# Fitting a helical minibinder to a COQ10 START domain

A site that mixes oily and polar chemistry poses a problem: a binder gains by covering nonpolar surface, but pays for every polar group it takes out of water without supplying a partner. Our target, a coenzyme Q-binding protein COQ10 START domain-containing protein from Alphaproteobacteria, presents such a mixture across its helices, strands and loops. The binder has 63 residues and meets it with two helices.

All structures and outcomes here are model predictions, so experiments might show different effects on binding.

Target sequence: MPKASVKRSINKKKNKLIEFVLDIEKYPEFIPFCLDSKVYDRKDENNQILIIADLTIGKGPFSDTYKSDVRFNKKDDTINVTNLDGPLKHLQNNWKFIENNNITEVYFDVDFEIKNKFLNLLMEKSFEFGLNKIADAFQKRAETV

Starting binder: METIEEVLDEILEELFGSGPGNSKFIPLFLYVMARFFPVLILAELAEEEDRRRRRRRRRRRSR

Predicted complex (target, then binder):
Amino acid sequence: MPKASVKRSINKKKNKLIEFVLDIEKYPEFIPFCLDSKVYDRKDENNQILIIADLTIGKGPFSDTYKSDVRFNKKDDTINVTNLDGPLKHLQNNWKFIENNNITEVYFDVDFEIKNKFLNLLMEKSFEFGLNKIADAFQKRAETV
Amino acid sequence: METIEEVLDEILEELFGSGPGNSKFIPLFLYVMARFFPVLILAELAEEEDRRRRRRRRRRRSR
Repeated sequence: MPKASVKRSINKKKNKLIEFVLDIEKYPEFIPFCLDSKVYDRKDENNQILIIADLTIGKGPFSDTYKSDVRFNKKDDTINVTNLDGPLKHLQNNWKFIENNNITEVYFDVDFEIKNKFLNLLMEKSFEFGLNKIADAFQKRAETV
Repeated sequence: METIEEVLDEILEELFGSGPGNSKFIPLFLYVMARFFPVLILAELAEEEDRRRRRRRRRRRSR
């Protein structure tokens, strides 16, 4: 099953990073191949923020729309994203933010599975290839001065 | 230097070529990658903002 986790230290205040992640209506402005977004529901409660939103993702004639449930827990500074409907059997994406002075440690993980069993294997290989390609590109950037 | 979008374009070309037979799979692949990379995008945008601030200060002095 495809899964990955990342830890990054970012020179930004925690609340700025959380706001960035929760501002789903802005995703088409900076997420590659994100064509549109639509927030259907946003509930700001005492201990959490609940969001239901669509993202339309695609390249050229190939696009589709995916609905998710996004939950920010105000007490432990975590964000949990899960899929609603569509071709995914499940998707779970977790964020955690830990601030120390002006630097925030961001913990991120994702795991998912596609309903179609045959395509799930192809997706697993495609995701692994994509992660390796991204890692190689970032290593090349770090080596160029 | 390659952007995340340019790397994703290379990945799509290598995995799927130019064939149209990936009409439902391609957007799904891009979606799961988009869920994974927001933390990298955040770090890249913060670093780019710092570079733009330094460029504006240099251009202001040169004018």

Each trial edits the parent sequence, meaning the best design so far, and is compared with it. Edits carry forward only when predicted binding improves.

## Trial 1: L40Y

Leu40, in the binder's second helix, rests against target Arg8 and Phe138. With tyrosine here, predicted binding is improved, and L40Y enters the parent sequence. Tyr40 keeps both partners and also reaches target Ile134. The larger ring probably fills the space better, while its hydroxyl is compatible with a neighboring arginine.

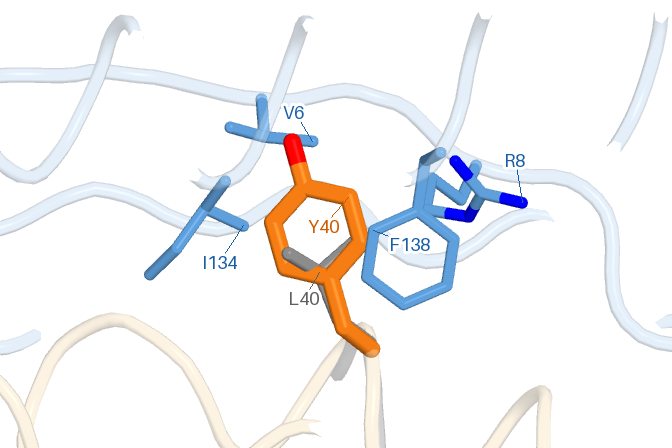
L40Y, with the old side chain in gray, the new one in orange, and target Val6, Arg8, Ile134 and Phe138 in blue. Each close-up shows one of several predicted models, with close polar atoms joined by dashes; the text counts only contacts that most of the models share.

## Trial 2: E14D+R35N

Glu14, in the binder's first helix, touches target Phe129 and pairs with Lys133. Arg35, in the second, hydrogen-bonds to target Ser68. The variant underperforms in silico. Asp14 retains the same partners, while Asn35 switches to touching target Leu91 and bonding to Asn93. Binder Phe36 also loses target Val6 and Phe108 while gaining Phe112. This repacking may be costly, but neither edit is isolated.

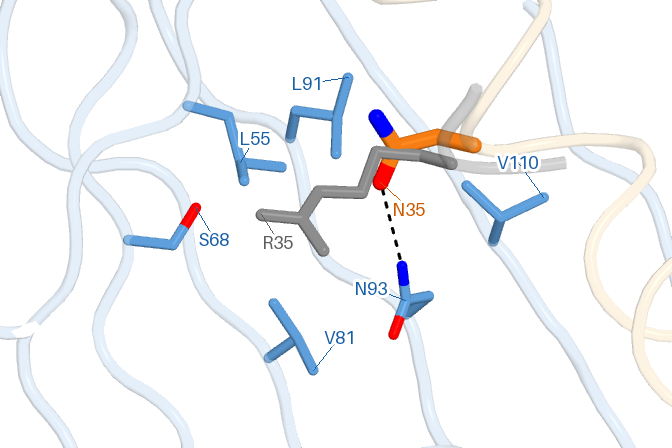
R35N near target Ser68, Leu91 and Asn93.

## Trial 3: P38Q

Binder Pro38 lies within the second helix, against target Trp95. Glutamine is predicted to be neutral, so proline stays. Gln38 keeps that contact and hydrogen-bonds to target Tyr27, but binder Phe37 loses target Ile31 and Pro32. The gains and losses may cancel.

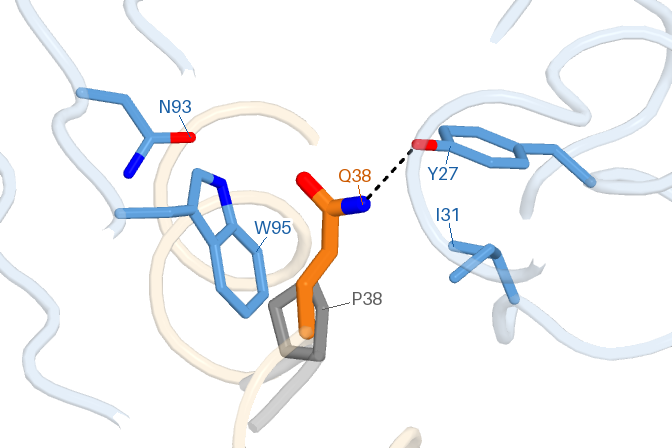
P38Q with target Tyr27, Ile31, Asn93 and Trp95.

## Trial 4: R35D

This edit reverses the charge of binder Arg35, the hydrogen-bond partner of target Ser68. Predicted binding is reduced. Asp35 bonds to target Asn93, and binder Tyr40 loses target Ile134. A carboxylate is expensive to remove from water, and the new bond probably does not repay that cost.

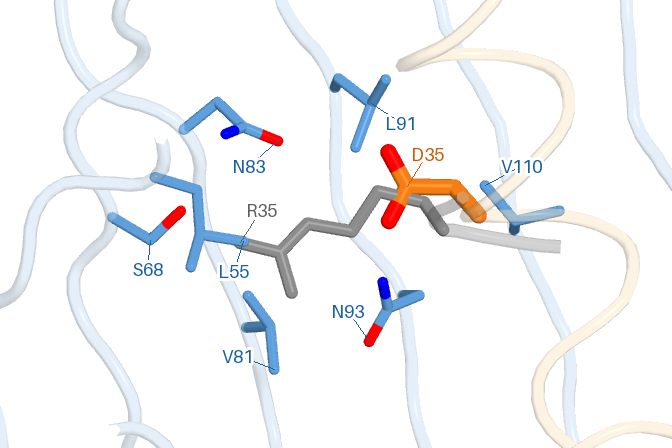
R35D among target Leu55, Ser68, Val81, Leu91 and Asn93.

## Trial 5: E5F+V7Y+I11W+Y31L

In the binder's first helix, Glu5 touches target Pro32 and Phe33, Val7 touches target Lys133 and Ile134, and Ile11 covers target Phe129, Gly130 and Lys133. In the second, Tyr31 meets target Ile57, Tyr66 and Leu88. The combination is predicted to be strongly deleterious. The binder cannot be placed reliably, so there are no new contacts to interpret. Crowding by the added aromatic rings is one possible cause.

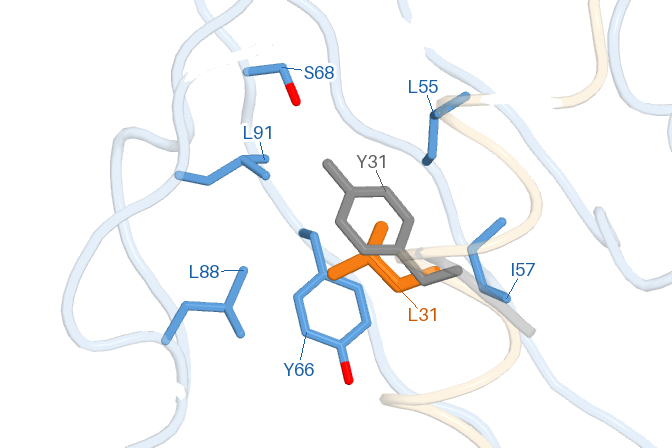
Y31L with target Ile57, Tyr66 and Leu88.

## Trial 6: E14S+L15A+F29D+E49D

Binder Glu14 and Glu49 form salt bridges with target Lys133 and Lys12, respectively. Binder Leu15 lies against target Ser126 and Phe129, and binder Phe29 against target Met123 and Ser126. The variant is predicted to bind far more weakly, and no dependable bound arrangement emerges. Stripping away nonpolar surface and putting a charge in place of a ring could both contribute.

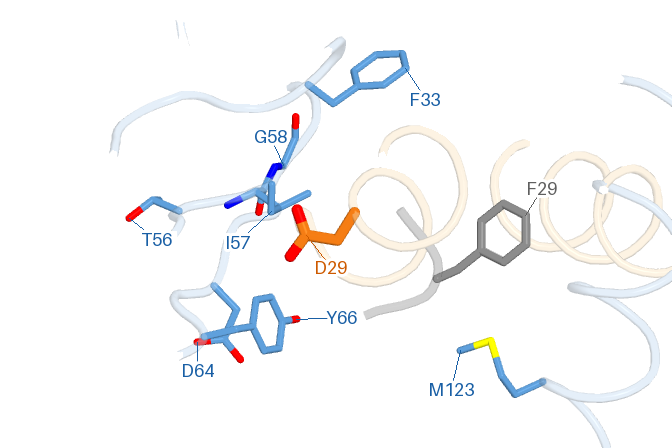
F29D, with the variant overlaid on the parent sequence's pose, near target Phe33, Ile57, Asp64, Tyr66 and Met123.

## Trial 7: I11F

Binder Ile11 sits over target Phe129, Gly130 and Lys133. Phenylalanine leaves predicted binding essentially unchanged. The ring contacts target Ser126 and Phe129, while binder Val7 loses target Ile134. The extra bulk seems to relocate the packing without improving it.

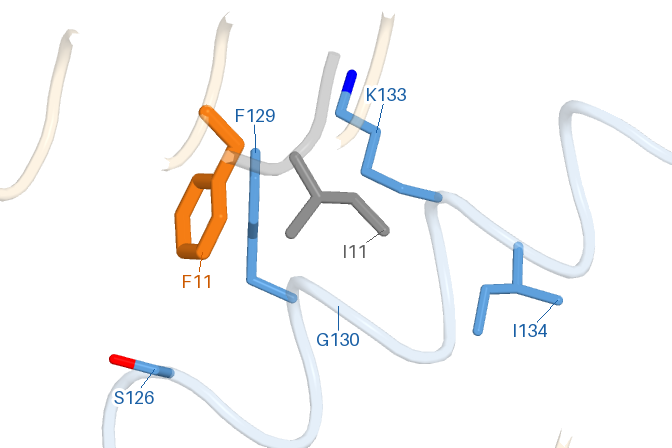
I11F beside target Ser126, Phe129, Gly130 and Lys133.

## Trial 8: I11M+Y31I+R35N+P38Q

Binder Ile11 again starts on target Phe129, Gly130 and Lys133, and binder Tyr31 on target Ile57, Tyr66 and Leu88. Binder Arg35 bonds to target Ser68, and binder Pro38 touches target Trp95. This set outperforms the parent sequence in silico, and all four edits carry forward.

Met11 lies along target Ser126, Phe129 and Gly130, while binder Ile31 exchanges target Leu88 for Pro87. Asn35 hydrogen-bonds to target Tyr66 and Asn93, and binder Gln38 also bonds to that asparagine. Neutral amides can both donate and accept hydrogen bonds, which may suit this polar patch. R35N was earlier part of a losing pair and P38Q alone was neutral, so context probably matters, and no single edit can take the credit.

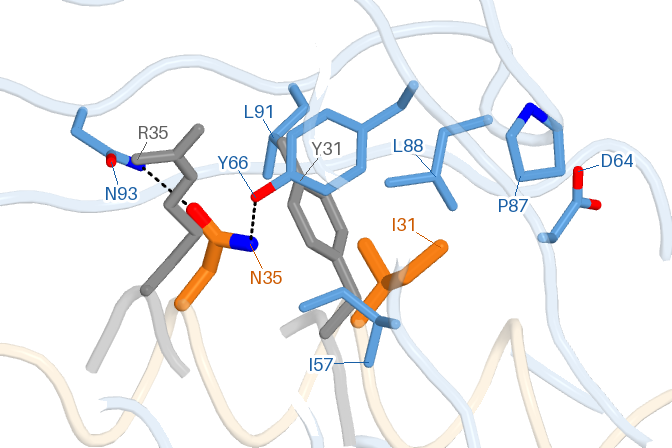
Y31I+R35N with target Ile57, Tyr66, Pro87, Leu91 and Asn93.

## Trial 9: F36V

Binder Phe36 contacts target Ala4, Val110, Phe112 and Phe127. Shrinking it to valine is predicted to be neutral, and the edit is not kept. Val36 still reaches target Val110 and Phe127, suggesting that a smaller nonpolar group supplies most of what this position offers.

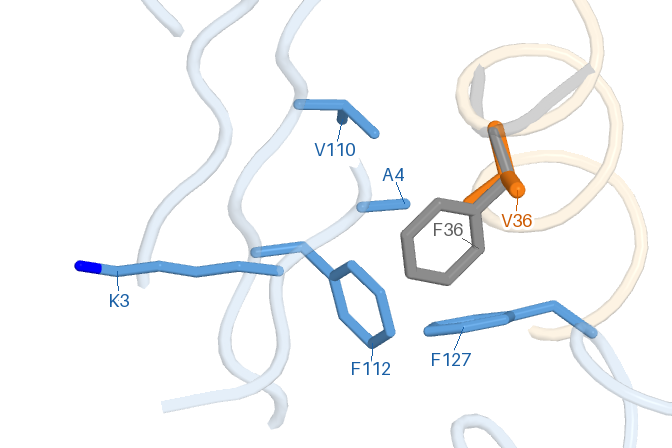
F36V among target Ala4, Val110, Phe112 and Phe127.

## Trial 10: E5A+P27A+F37M+L42I

Binder Glu5 touches target Pro32 and Phe33, and binder Pro27 spans target Phe62 to Asp64. Binder Phe37 covers target Phe127, Gly130, Leu131 and Ile134, while binder Leu42 nestles among target Ile10, Leu17, Phe20, Val21 and Trp95. Predicted binding is about unchanged.

Ala5 makes no stable contact, Ala27 keeps only target Ser63, and Ile42 loses only target Ile10. Met37 shifts toward target Pro32 and Phe33 while retaining Ile134. Fresh packing elsewhere, such as binder Leu12 on target Phe33, may offset the losses.

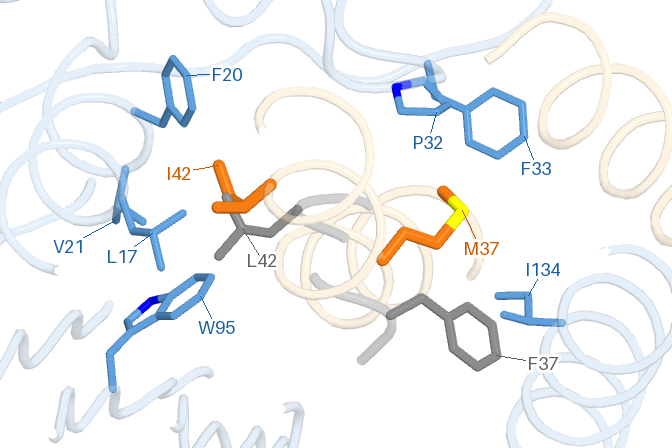
F37M+L42I with target Leu17, Phe20, Pro32, Phe33, Trp95 and Ile134.

## Trial 11: E2P+S23P+F37M+Y40A

Glu2, in the binder's opening loop, pairs with target Lys133, and binder Ser23 touches target Phe62. Binder Phe37 lies on the target helix around Leu131, and binder Tyr40 now contacts target Val6, Arg8, Leu131, Ile134 and Phe138. The variant is predicted to bind more weakly.

Pro2 loses the salt bridge, Pro23 stays on target Phe62, and Met37 touches target Phe33 and Ile134. Ala40 reaches only target Phe138. The space vacated by tyrosine is a plausible cause, though the other edits may share the blame.

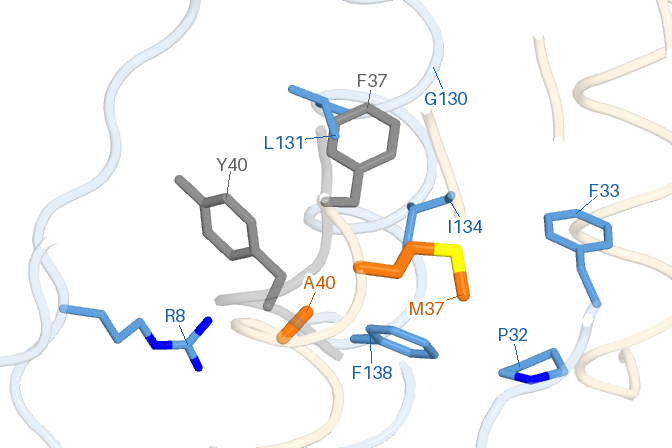
F37M+Y40A near target Arg8, Phe33, Leu131, Ile134 and Phe138.

## Trial 12: A43E+D50N

Farther along the binder's second helix, Ala43 touches target Ile10 and Phe138, and binder Asp50 forms a salt bridge with target Lys12. The pair is predicted to be beneficial and joins the parent sequence. Glu43 preserves the packing and adds a salt bridge to target Arg8. Asn50 hydrogen-bonds to target Lys12 and the backbone of Asn11. Better polar pairing likely explains the gain, though the contributions cannot be separated.

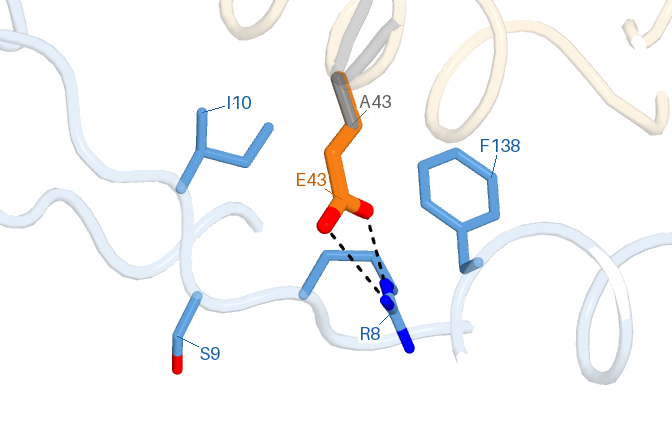
A43E beside target Arg8, Ser9, Ile10 and Phe138.

## Trial 13: F37H+L45I

Binder Phe37 rests on target Phe127, Gly130, Leu131 and Ile134, and binder Leu45 on target Phe20 and Phe30. Predicted binding is greatly reduced. Ile45 keeps the same partners, whereas His37 retains only target Ile134. The polar imidazole, a poor match for this oily surface, is the likelier culprit.

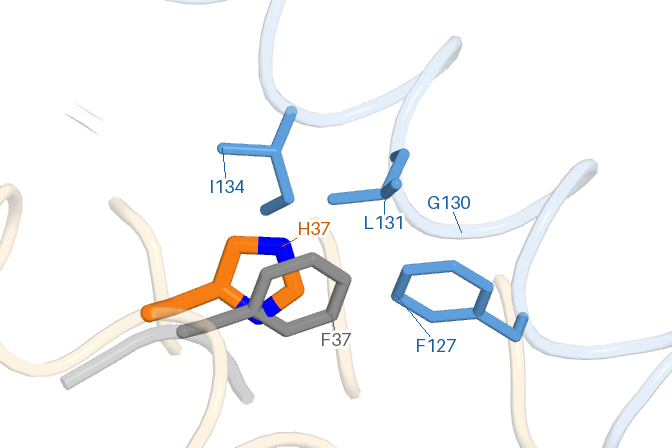
F37H against target Phe127, Gly130, Leu131 and Ile134.

## Trial 14: E49Y

Binder Glu49 pairs with target Lys12 and leans on Phe20. With tyrosine, predicted binding is effectively unchanged. Tyr49 keeps the contact with target Phe20 but gives up the salt bridge. Either that bridge is worth little or the ring compensates for it.

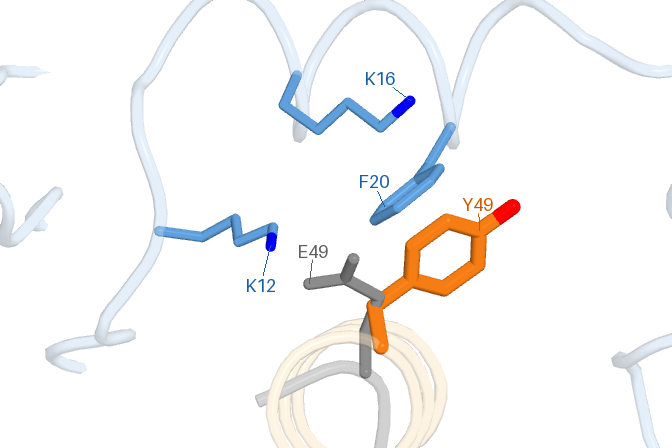
E49Y near target Lys12, Lys16 and Phe20.

## Trial 15: E5L+E43I

Binder Glu5 lies against target Pro32 and Phe33, while binder Glu43 pairs with target Arg8 and touches Ile10 and Phe138. The more hydrophobic variant underperforms in silico. Leu5 keeps the same neighbors. Ile43 touches target Arg8 and Ile10 but cannot form a salt bridge, so lost charge pairing is a reasonable, though unisolated, explanation.

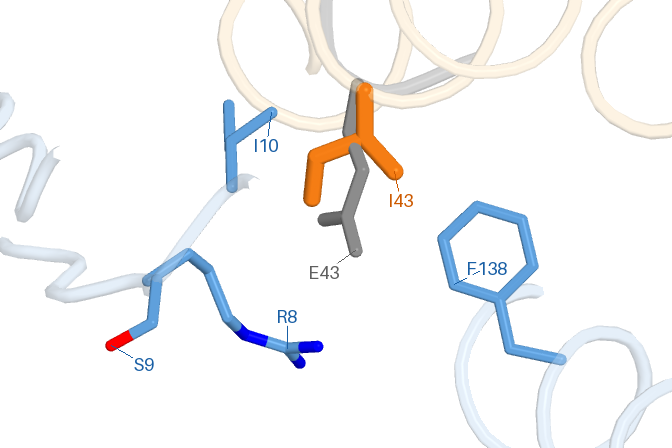
E43I beside target Arg8, Ser9, Ile10 and Phe138.

## Trial 16: I31V+Y40F

Binder Ile31 contacts target Ile57, Tyr66 and Pro87, and binder Tyr40 sits among target Val6, Arg8, Leu131, Ile134 and Phe138. Trimming both is predicted to be deleterious. Val31 no longer reaches target Pro87, and binder Val32 loses target Leu88. Phe40 keeps all of tyrosine's partners. Looser packing around binder position 31 may be responsible, but the missing hydroxyl could also matter.

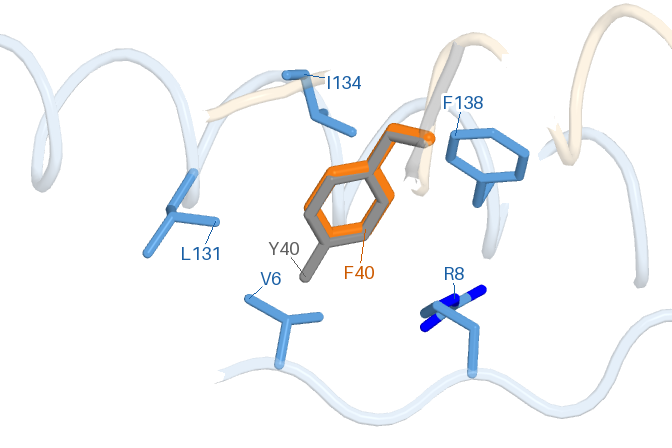
Y40F among target Val6, Arg8, Leu131, Ile134 and Phe138.

## Trial 17: E2A+D9L+F36I+F37H

Binder Glu2 makes a backbone hydrogen bond with target Arg141, and binder Asp9 touches target Phe33 and pairs with Lys59. Binder Phe36 meets target Ala4, Val110, Phe112 and Phe127, while binder Phe37 covers the target helix around Leu131. Predicted binding is reduced.

Ala2 and Leu9 lose the polar interactions, and Ile36 keeps only target Phe112 and Phe127. His37 again holds only target Ile134. The repeat suggests that histidine fits poorly, although the contacts do not explain why the penalty is smaller than in trial 13.

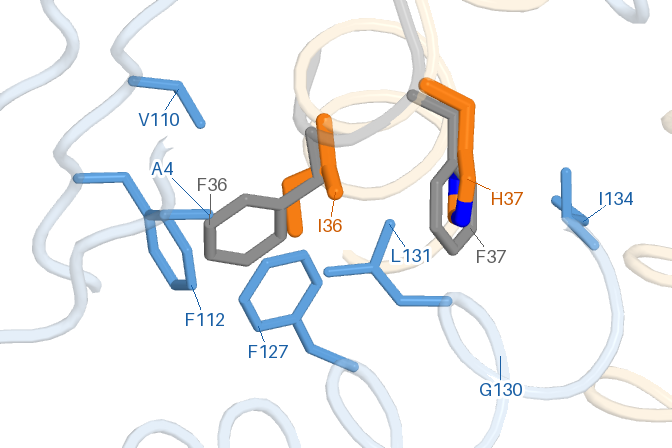
F36I+F37H with target Val110, Phe112, Phe127, Leu131 and Ile134.

## Trial 18: V7I+D9E+S23P+F37M

Binder Val7 touches target Lys133 and Ile134, and binder Asp9 engages target Phe33 and Lys59. Binder Ser23 meets target Phe62, and binder Phe37 occupies its patch around target Leu131. Together the edits are predicted to be neutral.

Ile7, Glu9 and Pro23 preserve their partners, and Met37 covers target Gly130 and Ile134. Nonpolar methionine appears to be a passable substitute for the ring. Tolerance of S23P+F37M here also points toward E2P or Y40A as the trouble in trial 11.

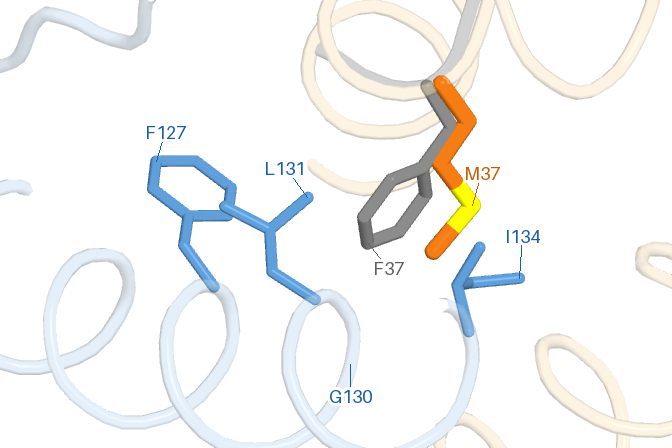
F37M against target Phe127, Gly130, Leu131 and Ile134.

## Trial 19: I4V+A34I

Ile4, in the binder's first helix, contacts target Ile134, while Ala34, in the second, only grazes target Ile31. The variant is predicted to bind more tightly, and both edits are kept. Val4 holds the same partner, and Ile34 now fits against target Ile31 and Ile57. Filling an underused nonpolar space is the likely benefit, though neither edit is tested alone.

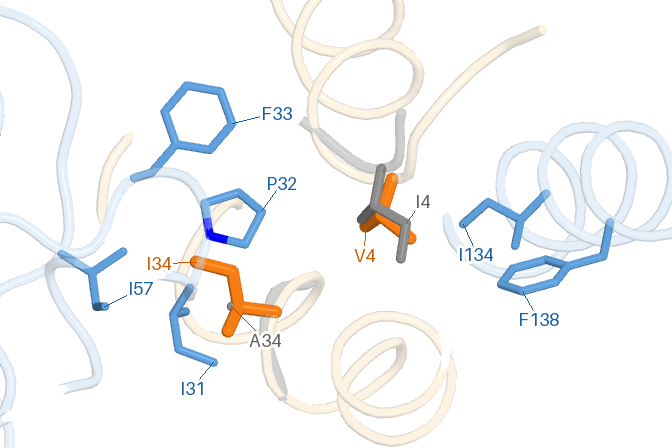
I4V+A34I with target Ile31, Phe33, Ile57 and Ile134.

## The resulting design

The best design overall carries I4V+I11M+Y31I+A34I+R35N+P38Q+L40Y+A43E+D50N. It is predicted to bind far more tightly than the starting binder, and its interface is modelled with confidence.

Final sequence: METVEEVLDEMLEELFGSGPGNSKFIPLFLIVMINFFQVYILEELAEEENRRRRRRRRRRRSR

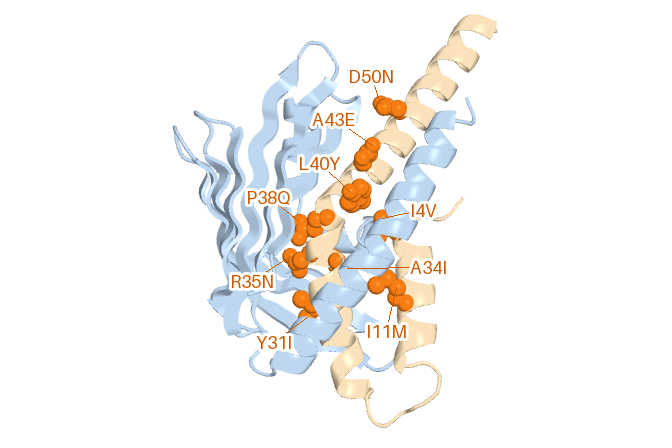
The whole final complex, with the target in pale blue, the binder in pale orange, and side chains that differ from the start as orange spheres.

## What this target wants from a binder

The predictions favor a largely nonpolar second helix as the main contact surface. Binder Phe37 covers the target helix around Leu131, Tyr40 fits between target Arg8, Ile134 and Phe138, and binder Val39 and Leu42 lie against target Trp95. Isoleucines at binder positions 31 and 34, each introduced alongside other edits, meet target Ile57. Binder position 36 accepts a smaller nonpolar side chain, and position 37 appears to tolerate methionine. The first helix adds medium-sized hydrophobic groups at positions 4, 7, 8 and 11.

Polar side chains are favored where they have specific partners: a neutral amide at binder position 35 for target Tyr66 and Asn93, in the company of the other trial 8 edits; glutamate at 43 for target Arg8; and asparagine at 50 for target Asn11 and Lys12. The salt bridge at binder position 49 appears replaceable.

The predictions argue most directly against aspartate at binder position 35. Evidence from combined edits also discourages histidine at 37, alanine at 40, aspartate at 29, removing the charge at 43, trimming 31 and 40 together, and loading the first helix with several large aromatic rings at once.